# Antibody Fv mutants against a DUF4352 domain-containing protein

The target is a DUF4352 domain-containing protein from Mycobacteriaceae.

Target sequence: MNRSPTRFGPPLPAGTVLTVLDVDRSGTPDQGYCTAVITDGTTRWTAEGVGGYTPIPPEGVTSLCNLPGPVQFTFLLPDDVVPTALDVTNNGQITVRMVL

Starting Fv, numbered sequentially along each chain: VH: QVQLQESGPGLVKPSETLSLTCTVSGGSINSEEYSWGWIRQPPGKGLEWIGSIYLGRITNYNPSLKSRVTISVDTSKNQFSLKMNSMTAADTAVYYCARAYLWYGGPSPGLREEILQYWGQGTLVTVSS VL: QSALTQPPSVSGAPGQRVAISCTGSSAYIGPRISVHWYQQLPRTAPKLLIYGNFRRYSGVPDRFSGSQSGTSASLVITGLQPEDEADYFCQSYDRNTNAVVFGTGTKVTVL

This is the structural model for those sequences.
Amino acid sequence: MNRSPTRFGPPLPAGTVLTVLDVDRSGTPDQGYCTAVITDGTTRWTAEGVGGYTPIPPEGVTSLCNLPGPVQFTFLLPDDVVPTALDVTNNGQITVRMVL
Amino acid sequence: QVQLQESGPGLVKPSETLSLTCTVSGGSINSEEYSWGWIRQPPGKGLEWIGSIYLGRITNYNPSLKSRVTISVDTSKNQFSLKMNSMTAADTAVYYCARAYLWYGGPSPGLREEILQYWGQGTLVTVSS
Amino acid sequence: QSALTQPPSVSGAPGQRVAISCTGSSAYIGPRISVHWYQQLPRTAPKLLIYGNFRRYSGVPDRFSGSQSGTSASLVITGLQPEDEADYFCQSYDRNTNAVVFGTGTKVTVL
């Protein structure tokens, strides 16, 4: 898990950090709507899709949620949050759960 | 790492058709994340985008060139190609192929911006009698 | 109809700051579209430098920064180095034609 102040973009909203995770989905890609949610056990945050904070991923990493292999997810989190889990869902069903 | 290499003739006669091929190694040309483009640069001048192809079939072309340009893919060879008809001296340029990342992280929802992430080294095409 | 216009050249001494403007109509530069920047060193292919108005691509030094305001975008180089001598191009997108559009290019000379 990579948590950093803005290194490549505009100033983040006060009290936030850009949290970037690579999730290895080495199985067959699922058909349907794919998204990711991160949580600290109390609050849930959805991955950033638009709005200028999403970096180009490094080589070998995809930004397309439904593809296999390392998938980059980007979250804008309060700087005092310690995430404990990330769920990748397809059509509402969890396909990957990471304990963080 | 993905690499792109242009190949084709360096000399074309006026009115003839230019045919260039870009060979892609280190990654598949059939990708949902990338489009494949051609750009040219006349000697000592600026960059002019020619066009791009996505998933082997979805093309966009520079409107000033589209009447004489065709971009196509040969998936079995992991290559994409440029054909440009009716060449003139004004078409003398270095021709680059490029992989464009299809970026959805911009300010307009649903707008796909092409960002030219990797370029070939370029090949000079001279149009001369 | 105007393309993306850049000054033909700018210069600075090592350690100084230079700025390169990219101006166009609201169709090319504004709150609903991004400007990207490329560096072309002598006799080489262009390389991606800045994307999304302000994001540095991987490996790009912190002395490069980008911004956008109104119908203008800007690339700034602080702490100018001899290796920054190159041509710089902005890029936008024509939403009506789905075409990539490049700026006119700027030569940066390090004195």

Every structure and binding effect here is a computed estimate, and none has been measured.

## 1. Heavy E33->V, light R55->Q and light R56->Q

With heavy E33->V, light R55->Q and light R56->Q, predicted binding goes up. In CDR-H1, V33 still packs against target T62 but gives up the glutamate's hydrogen bonds and its contact with target L64 and L67. In CDR-L2, Q55 keeps the arginine's hydrogen bonds to the backbone of target G52 and Y53 and adds T54, while Q56 only grazes target F8.

Light D62 gains a salt bridge to target R7, perhaps helped by the removal of nearby positive charge. No mutation can be credited alone, and all three enter the current lead.

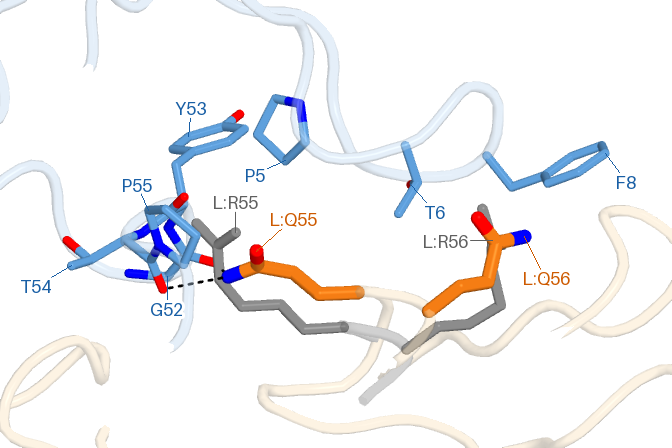
Light R55->Q and R56->Q near target F8, G52, Y53 and T54, with old side chains gray, new ones orange and target residues blue. Throughout, dashed lines are the polar contacts of just the one model drawn; the description keeps to bonds found in a majority of the models.

## 2. Heavy Y101->L

After heavy Y101->L, the modelled affinity is higher. This CDR-H3 tyrosine packs against target I56 and P57 and hydrogen bonds to S63, whereas leucine keeps only the I56 contact. Heavy V33 now reaches target G60 and V61, and the heavy Y104 backbone bonds to target S63, although heavy W103 and G105 lose hydrogen bonds. A smaller aliphatic side chain may let the loops settle more comfortably. L101 joins the current lead.

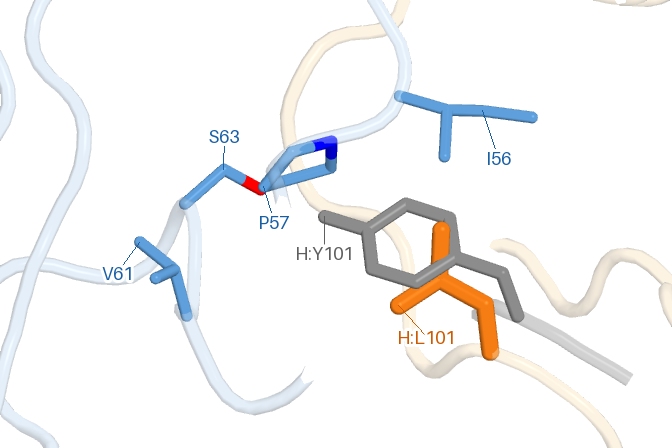
Heavy Y101->L with target I56, P57, V61 and S63.

## 3. Heavy G105->L

For heavy G105->L, the computed verdict is neutral. This CDR-H3 position trades a backbone hydrogen bond with target T54 for packing against G51, and heavy P107 picks up target T35 and C65. The gains and the loss seem to cancel, so the current lead keeps G105.

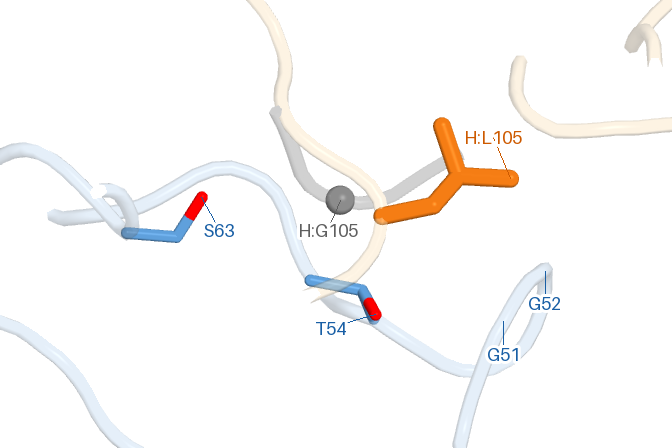
Heavy G105->L with target G51, G52 and T54.

## 4. Heavy Y54->H, heavy R99->G and heavy G106->S

Under heavy Y54->H, R99->G and G106->S, predicted binding drops sharply, and the complex cannot be placed reliably. In the current lead, heavy Y54 in CDR-H2 just brushes target L67, and heavy G106 in CDR-H3 brushes target G52. Heavy R99, also in CDR-H3, forms a salt bridge with target E59. Losing that charge pair is a plausible cause, but this mutant cannot separate the mutations. None is kept.

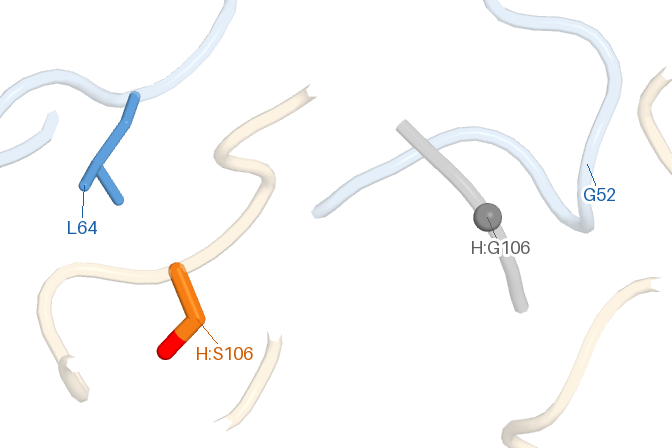
Heavy G106->S, laid onto the earlier design's pose, with target G52 and L64.

## 5. Heavy Y34->Q

After heavy Y34->Q, the expected affinity is lower. The CDR-H1 tyrosine rests against target G60 and hydrogen bonds to its backbone. Glutamine makes no stable contact, and neighboring heavy V33 loses target G60 and V61. A flexible amide probably cannot replace a rigid ring lying on exposed backbone. Y34 stays.

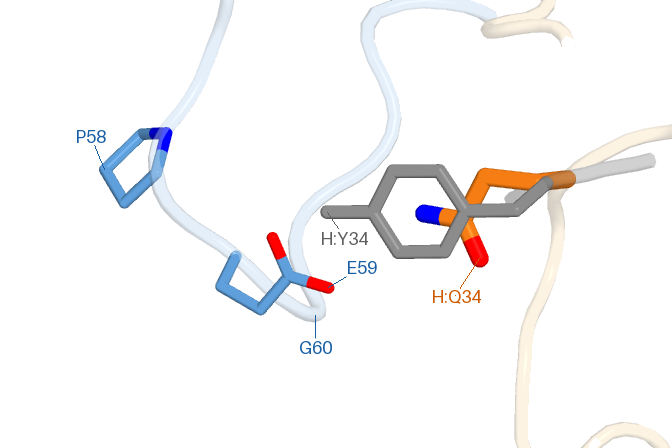
Heavy Y34->Q with target P58, E59 and G60.

## 6. Heavy V33->D

Looking at heavy V33->D, the predicted verdict is neutral. Valine packs along target G60, V61 and T62, while aspartate touches only T62 but hydrogen bonds to it. Heavy Y34 and Y104 lose hydrogen bonds as heavy G105 and G106 gain them with the target G52 backbone. Polar contact apparently substitutes for packing here, and the current lead retains V33.

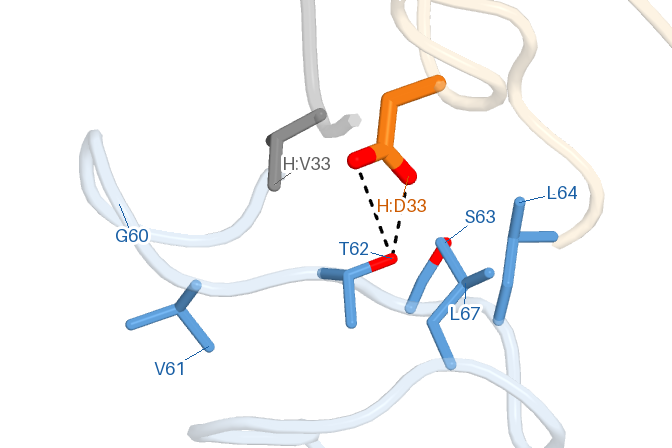
Heavy V33->D with target G60, V61 and T62.

## 7. Heavy L101->F

With heavy L101->F, modelled binding goes down. Phenylalanine keeps target I56 and regains P57, and heavy W103 and G105 recover their earlier hydrogen bonds. However, heavy V33 loses target V61, and heavy Y104 loses its bond to target S63. This resembles the original tyrosine, suggesting that ring bulk, more than the hydroxyl, is the drawback. L101 stays.

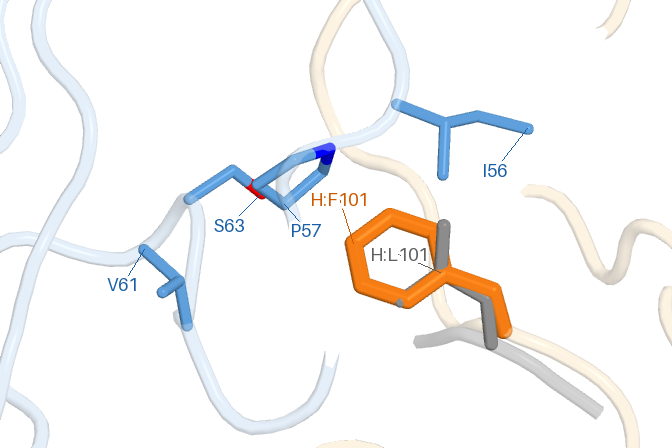
Heavy L101->F with target I56, P57, V61 and S63.

## 8. Heavy R99->S

After heavy R99->S, the predicted affinity is far lower, and no dependable pose emerges. Serine has neither the length nor the charge to keep the salt bridge with target E59. Together with the glycine in mutant 4, this points to the arginine as an anchor. R99 is retained.

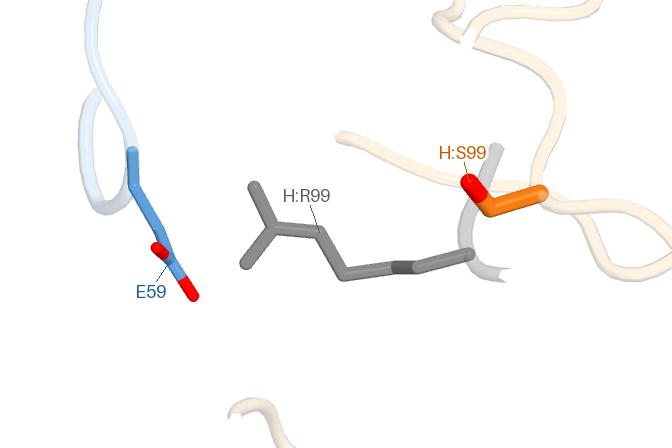
Heavy R99->S with target E59.

## 9. Heavy Y34->N

For heavy Y34->N, the computed verdict is unfavorable. Asparagine loses both the packing and the hydrogen bond at target G60, and heavy V33 slips off target V61. Neither amide holds a contact here, which suggests that the tyrosine's reach and flat ring matter. The current lead is unchanged.

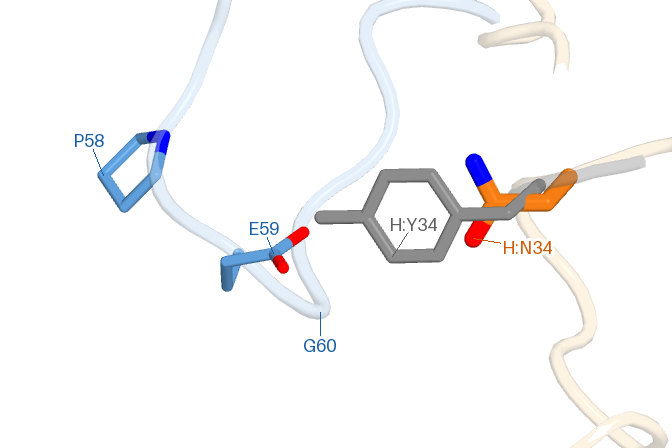
Heavy Y34->N with target P58, E59 and G60.

## 10. Heavy G106->S

With heavy G106->S alone, predicted binding falls steeply. The glycine has only a glancing contact with target G52, yet serine makes no lasting contact and the Fv shifts on the target. CDR-H3 may need a backbone shape here that glycine adopts most easily. This mutation could therefore also have contributed to the result for mutant 4. G106 stays.

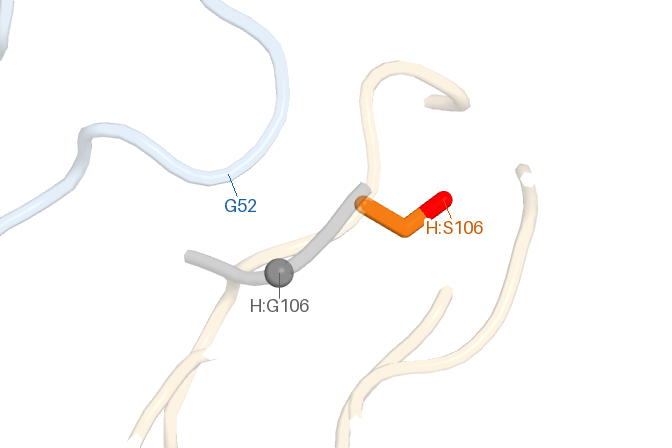
Heavy G106->S with target G52.

## 11. Heavy V33->H, heavy G106->L and light Q56->L

After heavy V33->H, heavy G106->L and light Q56->L, the modelled affinity is much lower. Heavy H33 preserves the valine's packing and adds a hydrogen bond to the target G60 backbone. Light L56 packs against target F8 as glutamine does, and heavy L106 skims target G49 and G51 instead of G52.

The light D62 salt bridge to target R7 disappears, as does the heavy Y104 bond to target S63. Given mutant 10, replacing G106 is the likeliest cause, though it is not isolated here. None of the mutations is kept.

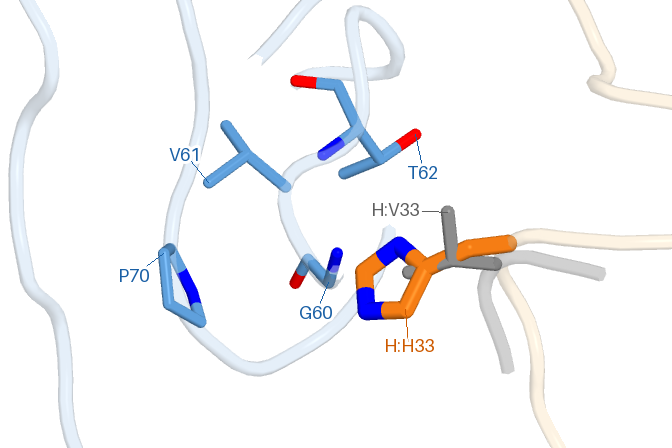
Heavy V33->H with target G60, V61 and T62.

## 12. Light Y51->F, light F54->L and light Q56->L

Looking at light Y51->F, F54->L and Q56->L, the predicted verdict is unfavorable. At framework position 51, phenylalanine still touches target I56 but loses P55 and, lacking a hydroxyl, the hydrogen bond to the I56 backbone. In CDR-L2, F54 spans target G9, P10, G52 and Y53, whereas leucine reaches only P10.

Light L56 adds a backbone hydrogen bond with target F8, but light Q55 loses its bond to target Y53 and the light D62 salt bridge breaks again. The thinner interface probably explains the result, with no single mutation identifiable as the cause. The current lead stands.

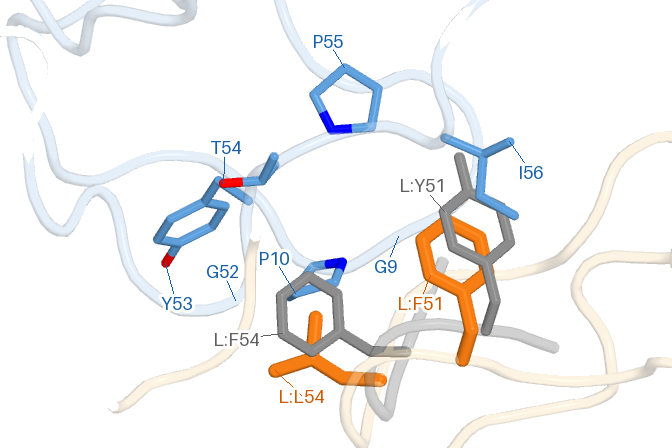
Light Y51->F and F54->L with target G9, P10, G52, Y53, P55 and I56.

## 13. Light Q56->D

With light Q56->D, expected binding goes down. Both side chains pack against target F8, so the contacts do not explain the decline. A charged carboxylate may sit less well than a neutral amide beside that ring. Q56 stays.

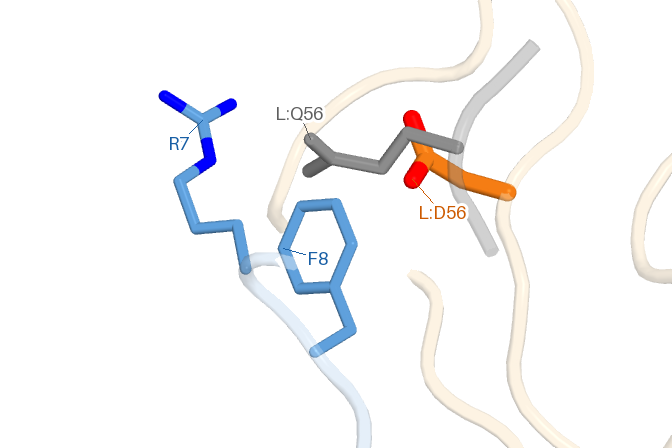
Light Q56->D with target R7 and F8.

## 14. Light F54->P

After light F54->P, the computed affinity is far lower, and the pose becomes uncertain. Proline removes the ring that bridges target G9 and P10 to G52 and Y53, and it may also distort CDR-L2. The reduced packing of leucine in mutant 12 likewise suggests a need for a broad side chain. F54 is retained.

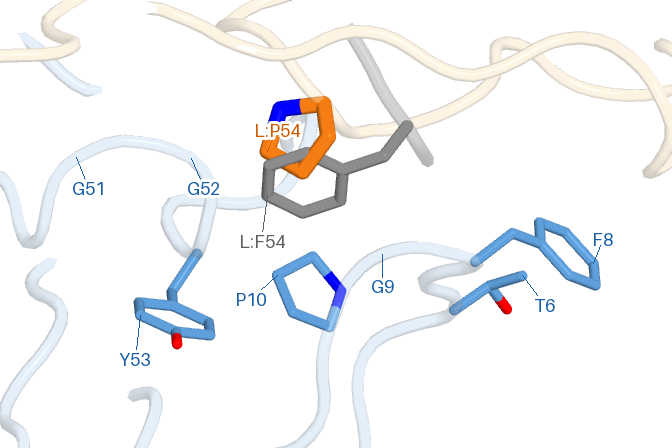
Light F54->P with target G9, P10, G52 and Y53.

## 15. Light S34->Y

For light S34->Y, the predicted verdict is favorable. The CDR-L1 serine has no consistent contact, while tyrosine lies against target G51 and G52. Glycines leave the backbone exposed, which probably suits a flat ring. Heavy G105 gains backbone hydrogen bonds with target V50 and G51, and heavy W103 bonds to the target T54 backbone, although heavy Y104 lets go of target S63 and L64. Light Y34 joins the current lead.

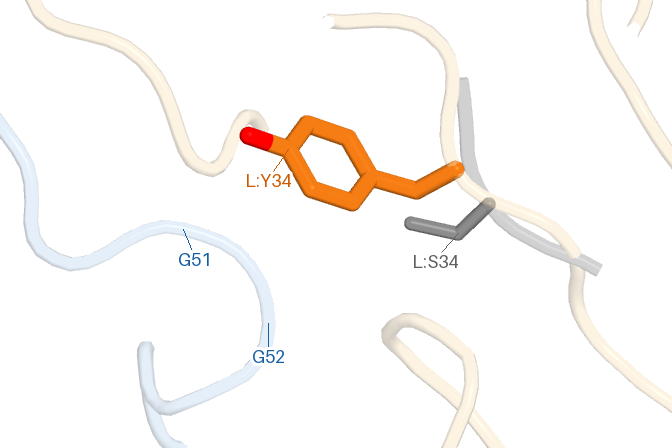
Light S34->Y with target G51 and G52.

## What this target wants from a binder

Mutant 15 is the best design, carrying heavy E33->V and Y101->L with light S34->Y, R55->Q and R56->Q. Its predicted binding is far better than that of the starting Fv, and its interface is modelled with confidence.

Final Fv: VH: QVQLQESGPGLVKPSETLSLTCTVSGGSINSEVYSWGWIRQPPGKGLEWIGSIYLGRITNYNPSLKSRVTISVDTSKNQFSLKMNSMTAADTAVYYCARALLWYGGPSPGLREEILQYWGQGTLVTVSS VL: QSALTQPPSVSGAPGQRVAISCTGSSAYIGPRIYVHWYQQLPRTAPKLLIYGNFQQYSGVPDRFSGSQSGTSASLVITGLQPEDEADYFCQSYDRNTNAVVFGTGTKVTVL

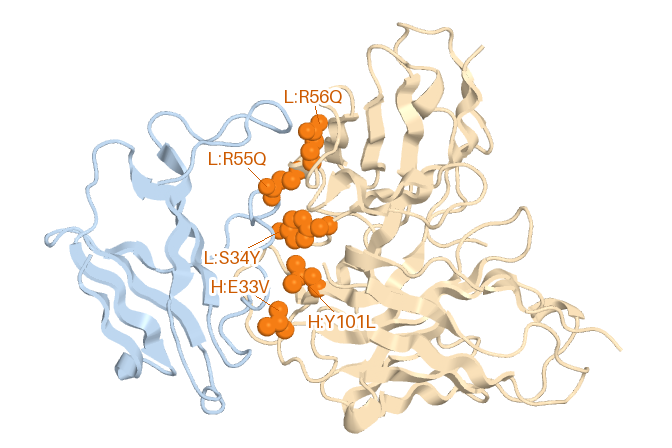
The final complex, with the target pale blue, the binder pale orange and side chains that differ from the start as orange spheres.

On the heavy chain, the predictions favor a long, positive R99 against target E59, a compact aliphatic L101 against target I56, and glycine at 106. Heavy positions 33 and 105 are more forgiving, with valine or aspartate at the first and glycine or leucine at the second faring alike.

They also favor aromatic rings over the target's glycine-rich loops: heavy Y34 on target G60, light Y34 on target G51 and G52, and light F54 across target G9, P10, G52 and Y53. Light Y51 and Q55 bond to the backbone along target G52 to I56, light Q56 meets target F8, and light D62 pairs with target R7, though their separate contributions are less certain.

The predictions argue most strongly against removing heavy R99, adding a side chain at heavy 106 or placing proline at light 54. They also disfavor amides at heavy 34, aromatic rings at heavy 101 and aspartate at light 56.